The target is a bacterial DUF3144 domain-containing protein: MSEAEKETTIFQLADQFIALANEINAKEQDVSKVGTALRFAASRFNAFEAALKSADLAAEKANALEWFTKEYKEMLKDNLDDHINNPPLSKELEAKEQEPAKDDAVQVFTK

The starting design was a 92-residue minibinder: SEEKRRRIREIKRRYRELFAGEIVPTFEEQRELLEELAEVSDDPEEIVELLGKGSGLKYMLSYSESSLGEKPEDRKEFYRRLIERLKEEIAR

Modelled complex:
């Protein structure tokens, strides 16, 4: 059973965190707060991971910082592109509402 | 066929809508729509174009490689072409 199944398992775990983040944000209604909380949680766990893997974490601190931030940067880049490619619906609705004079001017005058 | 083209348009619309709402989409939701598209599409470029440079490229590649052996024989060539194009787009 190959590396592909291992990657699928990682995505299944990630979906559990995504579901929790959505649940928390439904209550908090503050995406910046939830996003910050996620980064705190991830960094806490990643530091634990580095501690388990390092015989001398103090000596490896710079390497760990570089590796985790580079990995996160690449993940974030891909996810940002999803939204660049497919803008949020609320943003598209705002753009349509800000352009109603072109499309809806007749409706205003006929009322 | 016309029904096939209508289904493809619907799947593409649903994919784009995953990112349009107030809820962060799961990887499962993303892949399920891409799997639906792959099952009806005859053109790997249609899928690559929808995904662009987004997160779906690597996820679709992983799925296609891991499941190729389980695909119907008449669909395996499509998936081989799709795998090649996904790799090319990721490397670009």
């Amino acid at each position: 059973m190959s590396e592909a199944e291992k990657e699928t398992t990682i995505f299944q775990l990630a979906d559990q965190f995504i579901a929790l983040a959505n649940e928390i944000n439904a209550k908090e209604q503050d995406v910046s707060k939830v996003g910050t909380a996620l980064r705190f949680a991830a960094s806490r766990f990643n530091a634990f991971e580095a501690a388990l893997k390092s015989a001398d974490l103090a000596a490896e601190k710079a390497n760990a910082l570089e590796w985790f931030t580079k990995e996160y940067k690449e993940m974030l880049k891909d996810n940002l592109d999803d939204h660049i490619n497919n803008p949020p619906l609320s943003k598209e609705l705002e753009a349509k509402e800000q352009e109603p004079a072109k499309d809806d001017a007749v409706q205003v005058f006929t009322k | 066929s016309e029904e096939k083209r209508r289904r493809i348009r619907e799947i593409k619309r649903r994919y784009r809508e995953l990112f349009a709402g107030e809820i962060v989409p799961t990887f499962e939701e993303q892949r399920e729509l891409l799997e639906e598209l792959a099952e009806v599409s005859d053109d790997p470029e249609e899928i690559v174009e929808l995904l662009g440079k987004g997160s779906g490229l690597k996820y679709m590649l992983s799925y296609s490689e891991s499941s190729l052996g389980e695909k119907p024989e008449d669909r395996k060539e499509f998936y081989r072409r799709l795998i090649e194009r996904l790799k090319e787009e990721i490397a670009r």

The site spans two stretches of the target. One is a helical face where hydrophobic F11, A14 and I18 sit among polar Q12, D15 and N22. The other runs from an acidic helical segment, including D78, D81, D82, H83 and N85, into a loop from N86 to L89.

Every structure and outcome here was computed, with nothing measured at the bench. In each round, a script made two changes to the best binder so far, called the working design. Changed positions always belong to the binder, and the residues they contact belong to the target.

## Round 1: positions 26 and 66

The first changes were T to S at position 26 and S to R at position 66. T26, in a loop, rested against the target's D15, while S66, in helix 4, had no lasting contact.

With both in place, the binder was predicted to bind better, and they were kept. S26 still lay against D15 and R66 found no steady partner, so the contacts don't explain the gain.

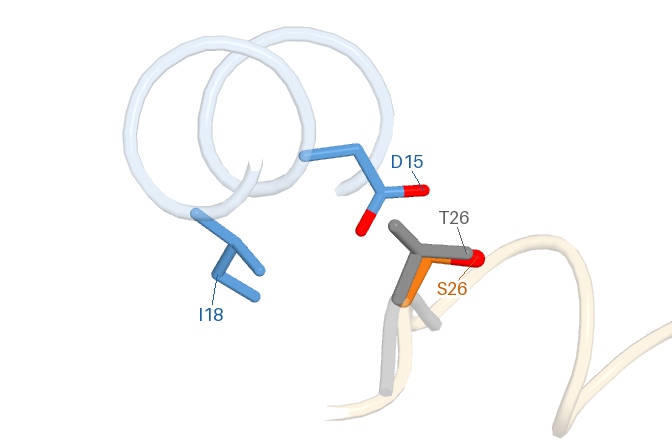
T to S at position 26 beside target D15 and I18, with the old side chain gray, the new one orange and target residues blue. The close-ups each come from a single predicted structure, whose polar contacts are dashed; only those that persist from model to model count as bonds in the text.

## Round 2: positions 23 and 31

Next came I to N at loop position 23 and R to F at position 31 in helix 2. I23 had only grazed the target's N22, as R31 had T9 and F11.

The pair boosted predicted affinity and was carried forward. N23 settled against N22, and F31 against F11. Matching amide with amide and ring with ring probably suited these surfaces, though either change could account for the gain.

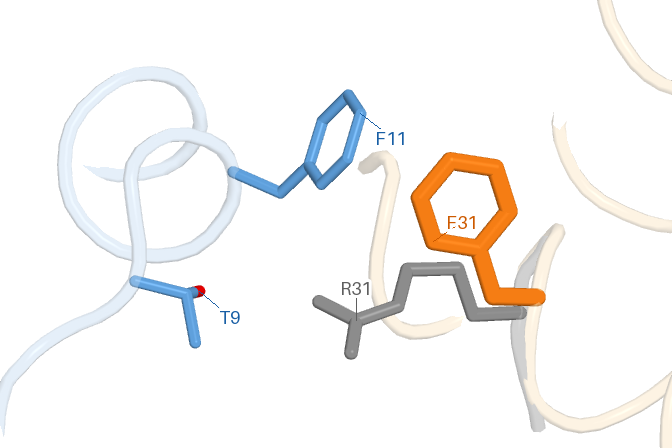
R to F at position 31, with target T9 and F11.

## Round 3: positions 16 and 28

Let's talk about R to Y at position 16 and E to R at position 28. R16, in helix 1, leaned on the target's N86. E28, in helix 2, hydrogen-bonded to D15 through its backbone, with the two negative side chains close together.

The changes hurt predicted binding and were dropped. Y16 still touched N86, and R28 kept the backbone bond. Removing a charge repulsion would ordinarily look helpful, and the contacts leave this loss unexplained.

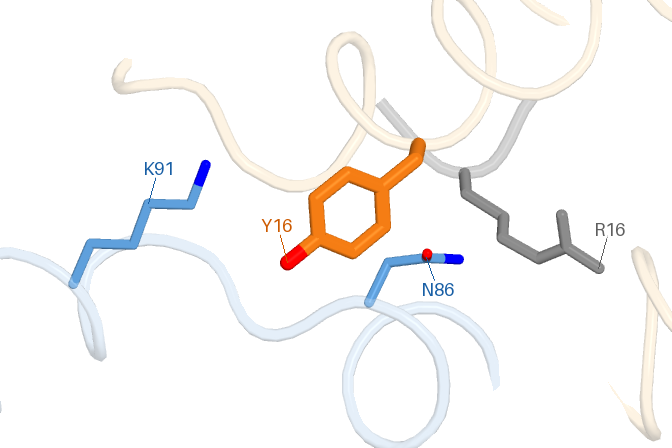
R to Y at position 16, with target N86 and K91.

## Round 4: positions 20 and 26

This round tried A to K at position 20 and S to G at position 26. A20, in helix 1, shared a backbone-to-backbone hydrogen bond with the target's L89, and S26 touched D15.

This form was predicted to outperform the working design, and replaced it. K20 kept the L89 bond and also reached N86, while G26 only brushed D15 and I18. Nearby, the binder's E28 gained contact with Q12, and its F27 stopped packing against D15. Lysine's reach or glycine's flexibility may have improved the fit.

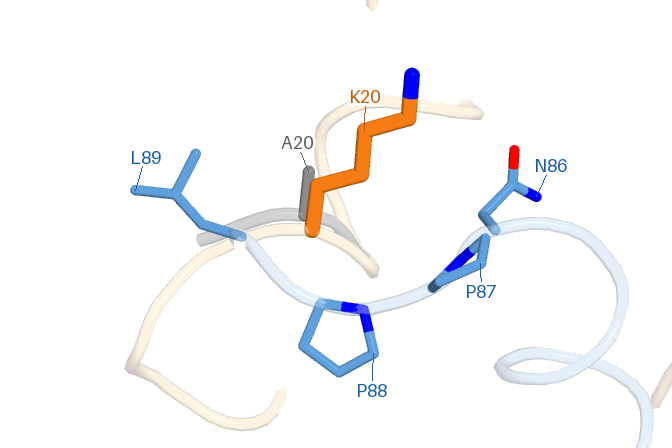
A to K at position 20, with target N86, P87, P88 and L89.

## Round 5: positions 19 and 64

Binding was modelled for F to R at position 19 with S to A at position 64. F19, in helix 1, lay against the target's D82 and H83, its backbone hydrogen-bonding to H83. S64, in helix 4, had no steady partner.

Predicted binding fell sharply, and the pair was discarded. R19 formed a salt bridge with D82 but left H83, and A64 stayed unengaged. The binder's S55 also lost its hold on D78. The salt bridge apparently could not replace the ring's packing.

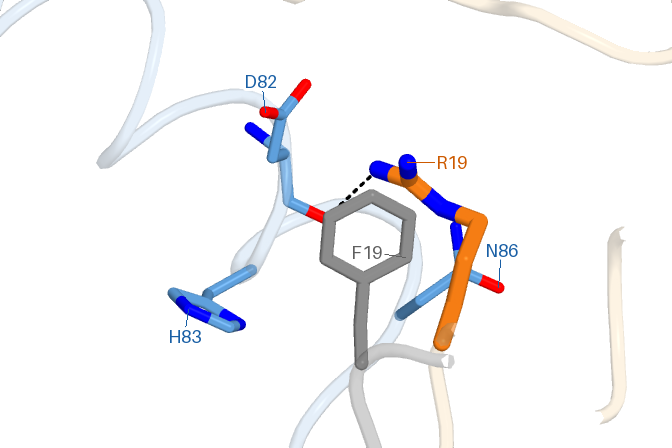
F to R at position 19, with target D82, H83 and N86.

## Round 6: positions 28 and 31

Helix 2 received E to I at position 28 and F to M at position 31. E28 now hydrogen-bonded to the target's Q12 as well as D15, and F31 rested on F11.

With these in place, the binder was expected to bind far worse, so neither stayed. I28 touched F11, Q12 and D15 but lacked the Q12 hydrogen bond, while M31 made no lasting contact. Losing that bond, the aromatic pairing or both probably outweighed the new packing.

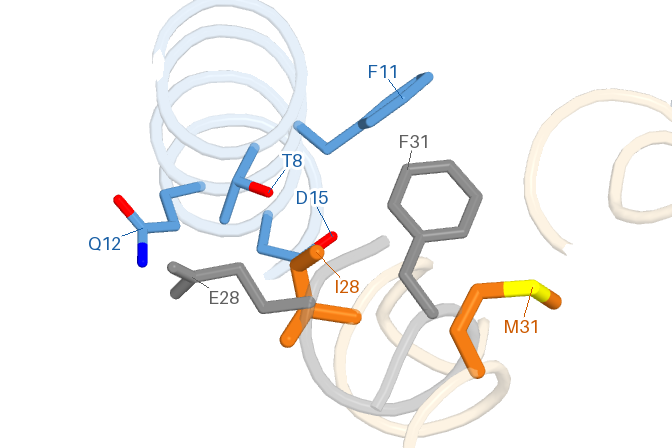
E to I at position 28 and F to M at position 31, with target T8, F11, Q12 and D15.

## Round 7: positions 53 and 55

The changes were K to Y at loop position 53 and S to I at position 55 in helix 4. K53 lay against the target's D81. S55 hydrogen-bonded to D78 and D82 through its backbone, and to D82 through its hydroxyl.

The pair severely compromised predicted affinity and was rejected. The binder could no longer be placed reliably, leaving its contacts unknown. Isoleucine is bulkier than serine and has no hydroxyl, so it may have disrupted this polar network, though Y53 could share the blame.

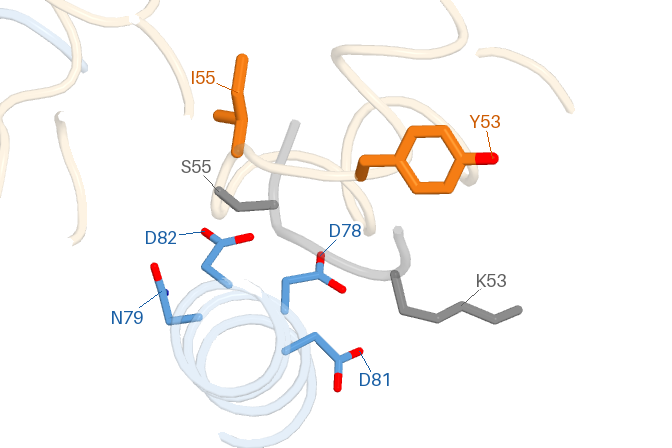
S to I at position 55 and K to Y at position 53, with target D78, N79, D81 and D82.

## Round 8: positions 19 and 24

Consider F to T at position 19 with V to N at loop position 24. F19 sat against the target's D82 and H83, while V24 touched I18 and bonded to N22 through its backbone.

This hurt predicted binding badly and was not kept. T19 contacted N86, P87 and P88 instead of its old partners. N24 added a hydrogen bond to N22 but gave up I18. New polar bonds again seemed a poor trade for hydrophobic side chains that fitted.

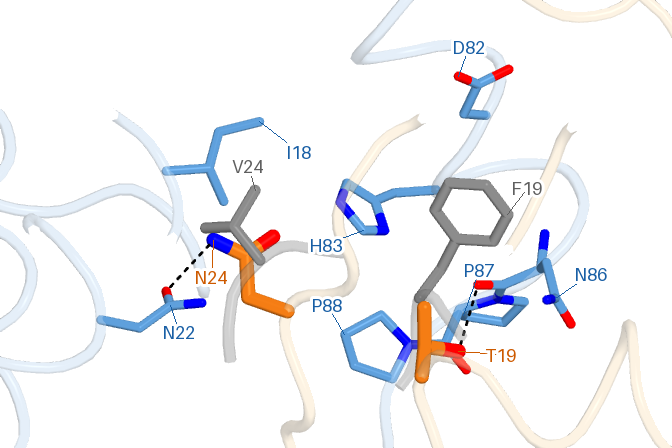
F to T at position 19 and V to N at position 24, with target I18, N22, D82, H83 and N86 to P88.

## Round 9: positions 16 and 53

Next were R to M at position 16 and K to R at position 53. The old residues touched the target's N86 and D81, respectively.

In the predictions, this form performed on a par with the working design, which stayed in place. M16 and R53 kept the same partners, suggesting that other long, flexible side chains can do these jobs.

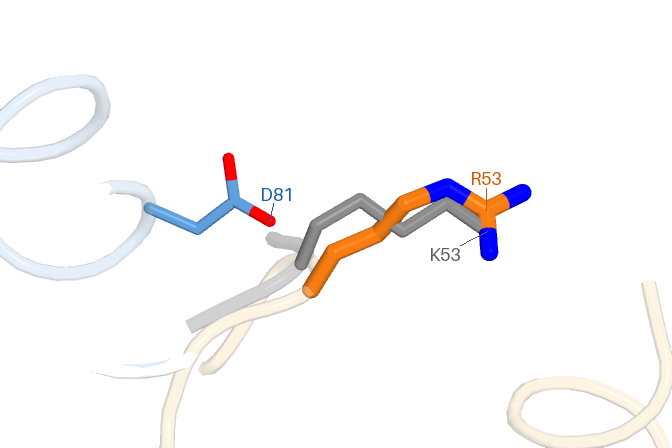
K to R at position 53, with target D81.

## Round 10: positions 19 and 20

Binding was evaluated for F to V at position 19 with K to E at position 20. F19 contacted the target's D82 and H83, and K20 contacted N86 and L89.

The pair greatly weakened computed binding and was set aside. E20 retained both partners, but V19 touched only N86, and the binder's S55 came away from D78. Valine was probably too small to replace the ring, although adding negative charge near an acidic surface may also have mattered.

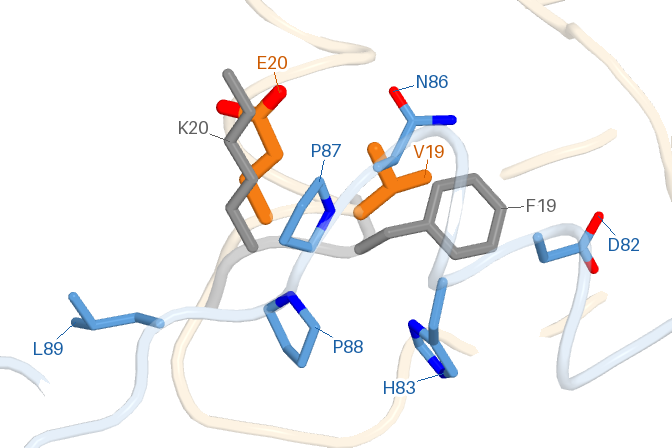
F to V at position 19 and K to E at position 20, with target D82, H83 and N86 to L89.

## Round 11: positions 19 and 20 again

The same contacts were tested with F to I at position 19 and K to F at position 20.

With this pair, the binder was predicted to bind much worse, and the working design stood. I19 reached only the target's N86. F20 lay against N86 and P87 but lost the L89 backbone bond. Hydrophobicity alone seemed insufficient at position 19, though that missing bond offers another explanation.

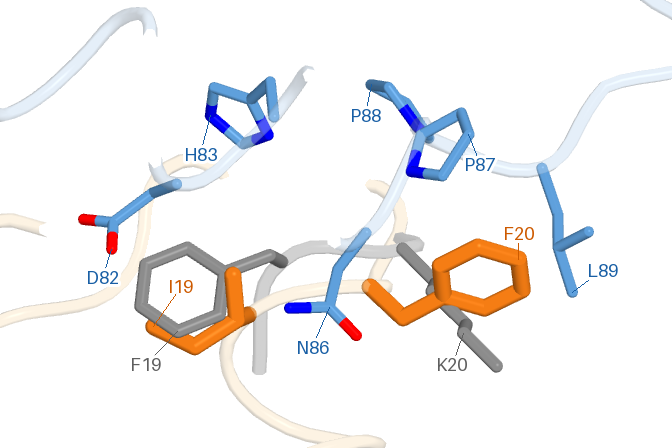
K to F at position 20 and F to I at position 19, with target D82, H83 and N86 to L89.

## Round 12: positions 24 and 53

This round combined V to K at position 24 with K to R at position 53. V24 had engaged the target's I18 and N22, and K53 its D81.

The changes cut predicted affinity steeply and were dropped. Yet those contacts survived, and K24 added a hydrogen bond to H83, so they offer no clear cause. Since R53 was tolerated in round 9, suspicion falls on K24, perhaps for bringing a long, charged side chain beside hydrophobic I18.

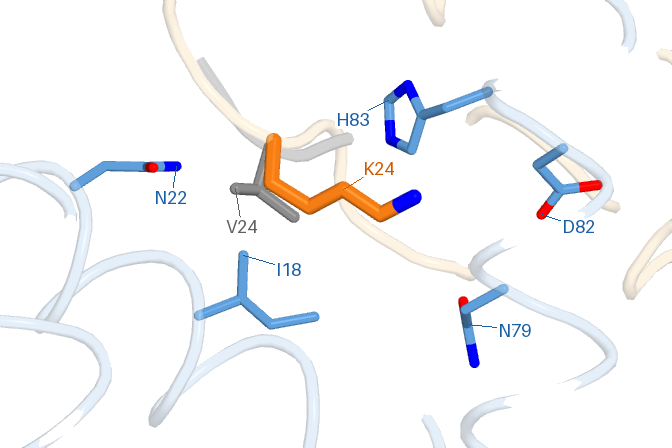
V to K at position 24, with target I18, N22, N79, D82 and H83.

## Round 13: positions 51 and 55

Now take L to Q at position 51 and S to H at position 55. L51, in helix 3, bonded through its backbone to the target's N85, while S55 held D78 and D82.

The pair hurt modelled binding and was left behind. Q51 kept the N85 bond and added one to D82. H55 touched D78 and bonded to N79, but lost serine's hydrogen bonds to both aspartates. A larger residue probably could not reproduce that close geometry.

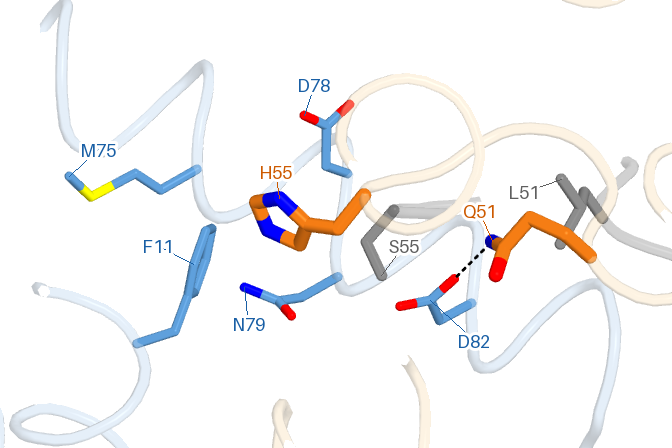
S to H at position 55 and L to Q at position 51, with target F11, M75, D78, N79 and D82.

## Round 14: positions 27 and 58

Here the changes were F to M at position 27 and K to F at position 58. F27, in helix 2, covered the target's F11, A14 and I18. K58, in helix 4, formed a salt bridge with D78.

This form was predicted to perform far worse than the working design and was discarded. Its placement was too uncertain to read contacts from. Removing the ring from the hydrophobic patch, or the charge facing D78, could each have been costly.

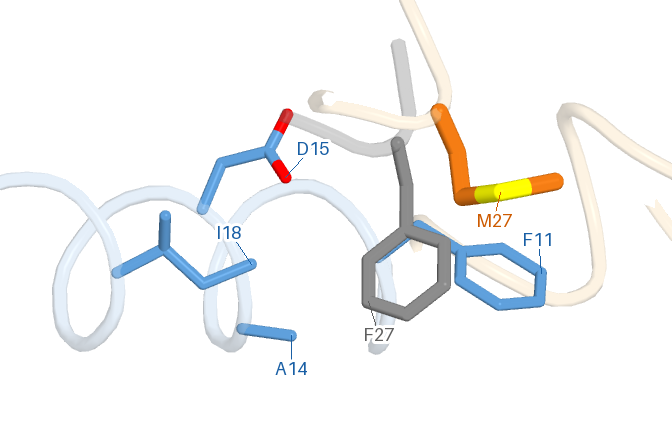
F to M at position 27, with the variant overlaid on the working design's pose beside target F11, A14, D15 and I18.

## Round 15: positions 28 and 51

Binding was computed for E to D at position 28 with L to P at position 51. E28 had bonded to the target's Q12 and D15, and L51 to N85.

Predicted binding suffered heavily, and neither change was kept. Both backbone bonds remained, but the shorter D28 lost Q12 while keeping its negative charge near D15. That may have been the cost, or proline may have strained helix 3.

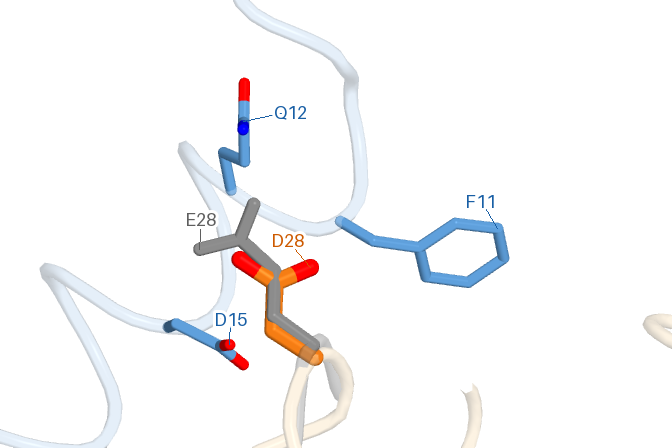
E to D at position 28, with target F11, Q12 and D15.

## Round 16: positions 20 and 24

Next came K to T at position 20 and V to T at position 24. The old side chains rested on the target's N86 and I18, respectively.

The pair lowered predicted affinity and was rejected. The backbone bonds to L89 and N22 held, but both packing contacts disappeared. Threonine may have been too short at position 20 and, despite its valine-like shape, too polar at 24.

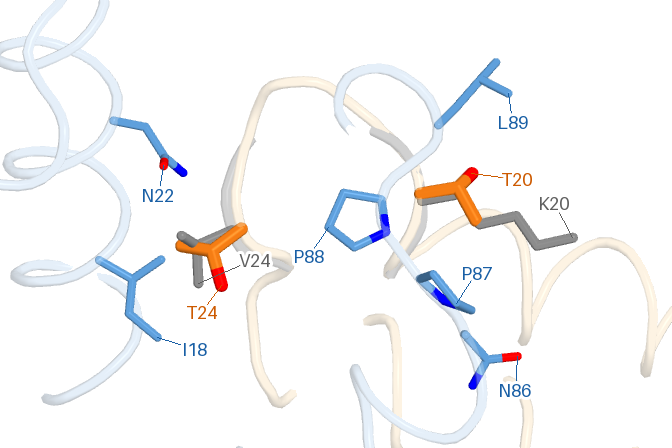
K to T at position 20 and V to T at position 24, with target I18, N22 and N86 to L89.

## Round 17: positions 16 and 52

Let's turn to R to Y at position 16 and G to N at loop position 52. R16 touched the target's N86, and G52 just skimmed N85.

These hurt predicted binding greatly and were dropped. Y16 kept its contact and N52 gained hydrogen bonds to N85, but the binder's F19 lost its backbone bond to H83. The loop may need glycine's flexibility, although Y16 also appeared in round 3's loss.

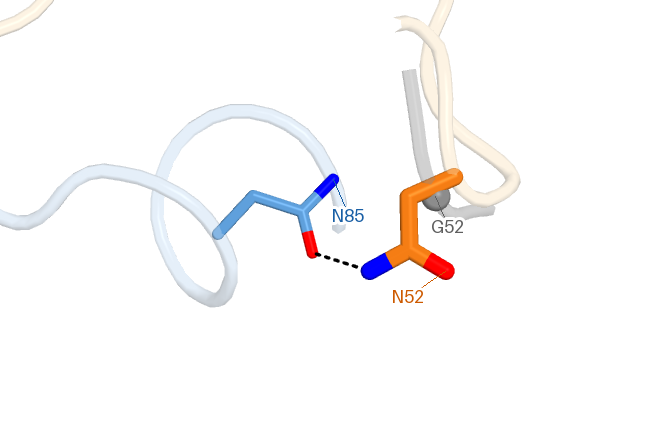
G to N at position 52, with target N85.

## Round 18: positions 23 and 56

This round made N to D at position 23 and G to S at position 56. N23 lay against the target's N22, and G56, in helix 4, lightly touched D82.

The predictions put this form below the working design, which was retained. D23 still met N22, while S56 had no stable contact. The binder lost F19's bond to H83 and K58's salt bridge with D78, perhaps because extra bulk at 56 or extra charge at 23 shifted the fit.

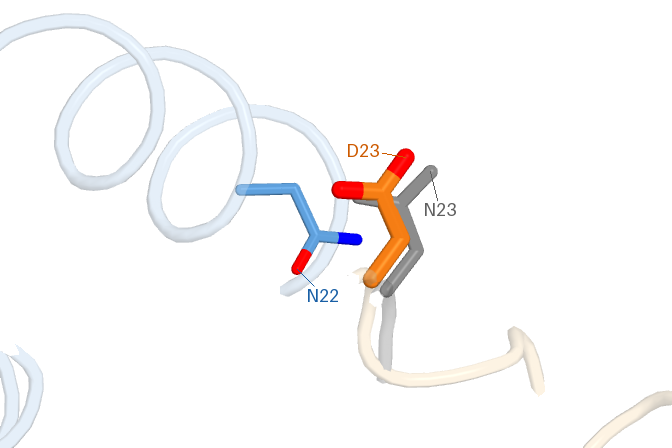
N to D at position 23, with target N22.

## What this target wants

The best design came from round 4 and was predicted to bind far better than the start, with a confidently modelled interface. It carried K20, N23, G26, F31 and R66.

Its sequence: SEEKRRRIREIKRRYRELFKGENVPGFEEQFELLEELAEVSDDPEEIVELLGKGSGLKYMLSYSERSLGEKPEDRKEFYRRLIERLKEEIAR

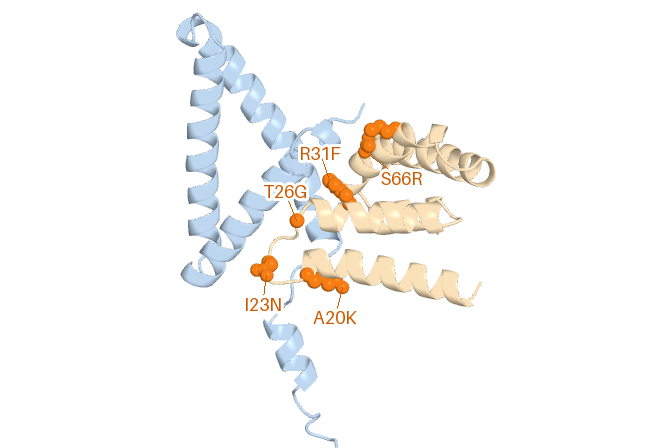
The final complex, with the target pale blue, the binder pale orange and side chains that differ from the start as orange spheres.

Because changes came in pairs, the preferences of single positions are inferences. On the target's hydrophobic face, the predictions favor aromatic rings at binder positions 27 and 31 and a compact, nonpolar valine at 24. Around the rim, they favor N23 against the target's N22, and E28, long enough to hydrogen-bond to its Q12.

Along the acidic stretch, they favor the binder's F19 against D82 and H83, a small hydrogen-bonding S55 at D78 and D82, and a positive K58 facing D78. Long, flexible side chains appear to suit positions 16, 20 and 53.

Above all, the predictions argue against replacing F19, since every variant without it fared far worse. They also discourage bulk at 55, polarity at 24, proline at 51 and replacing the glycines at 52 and 56. Extra hydrogen bonds repeatedly failed to improve predicted binding when existing packing or backbone bonds were lost along the way.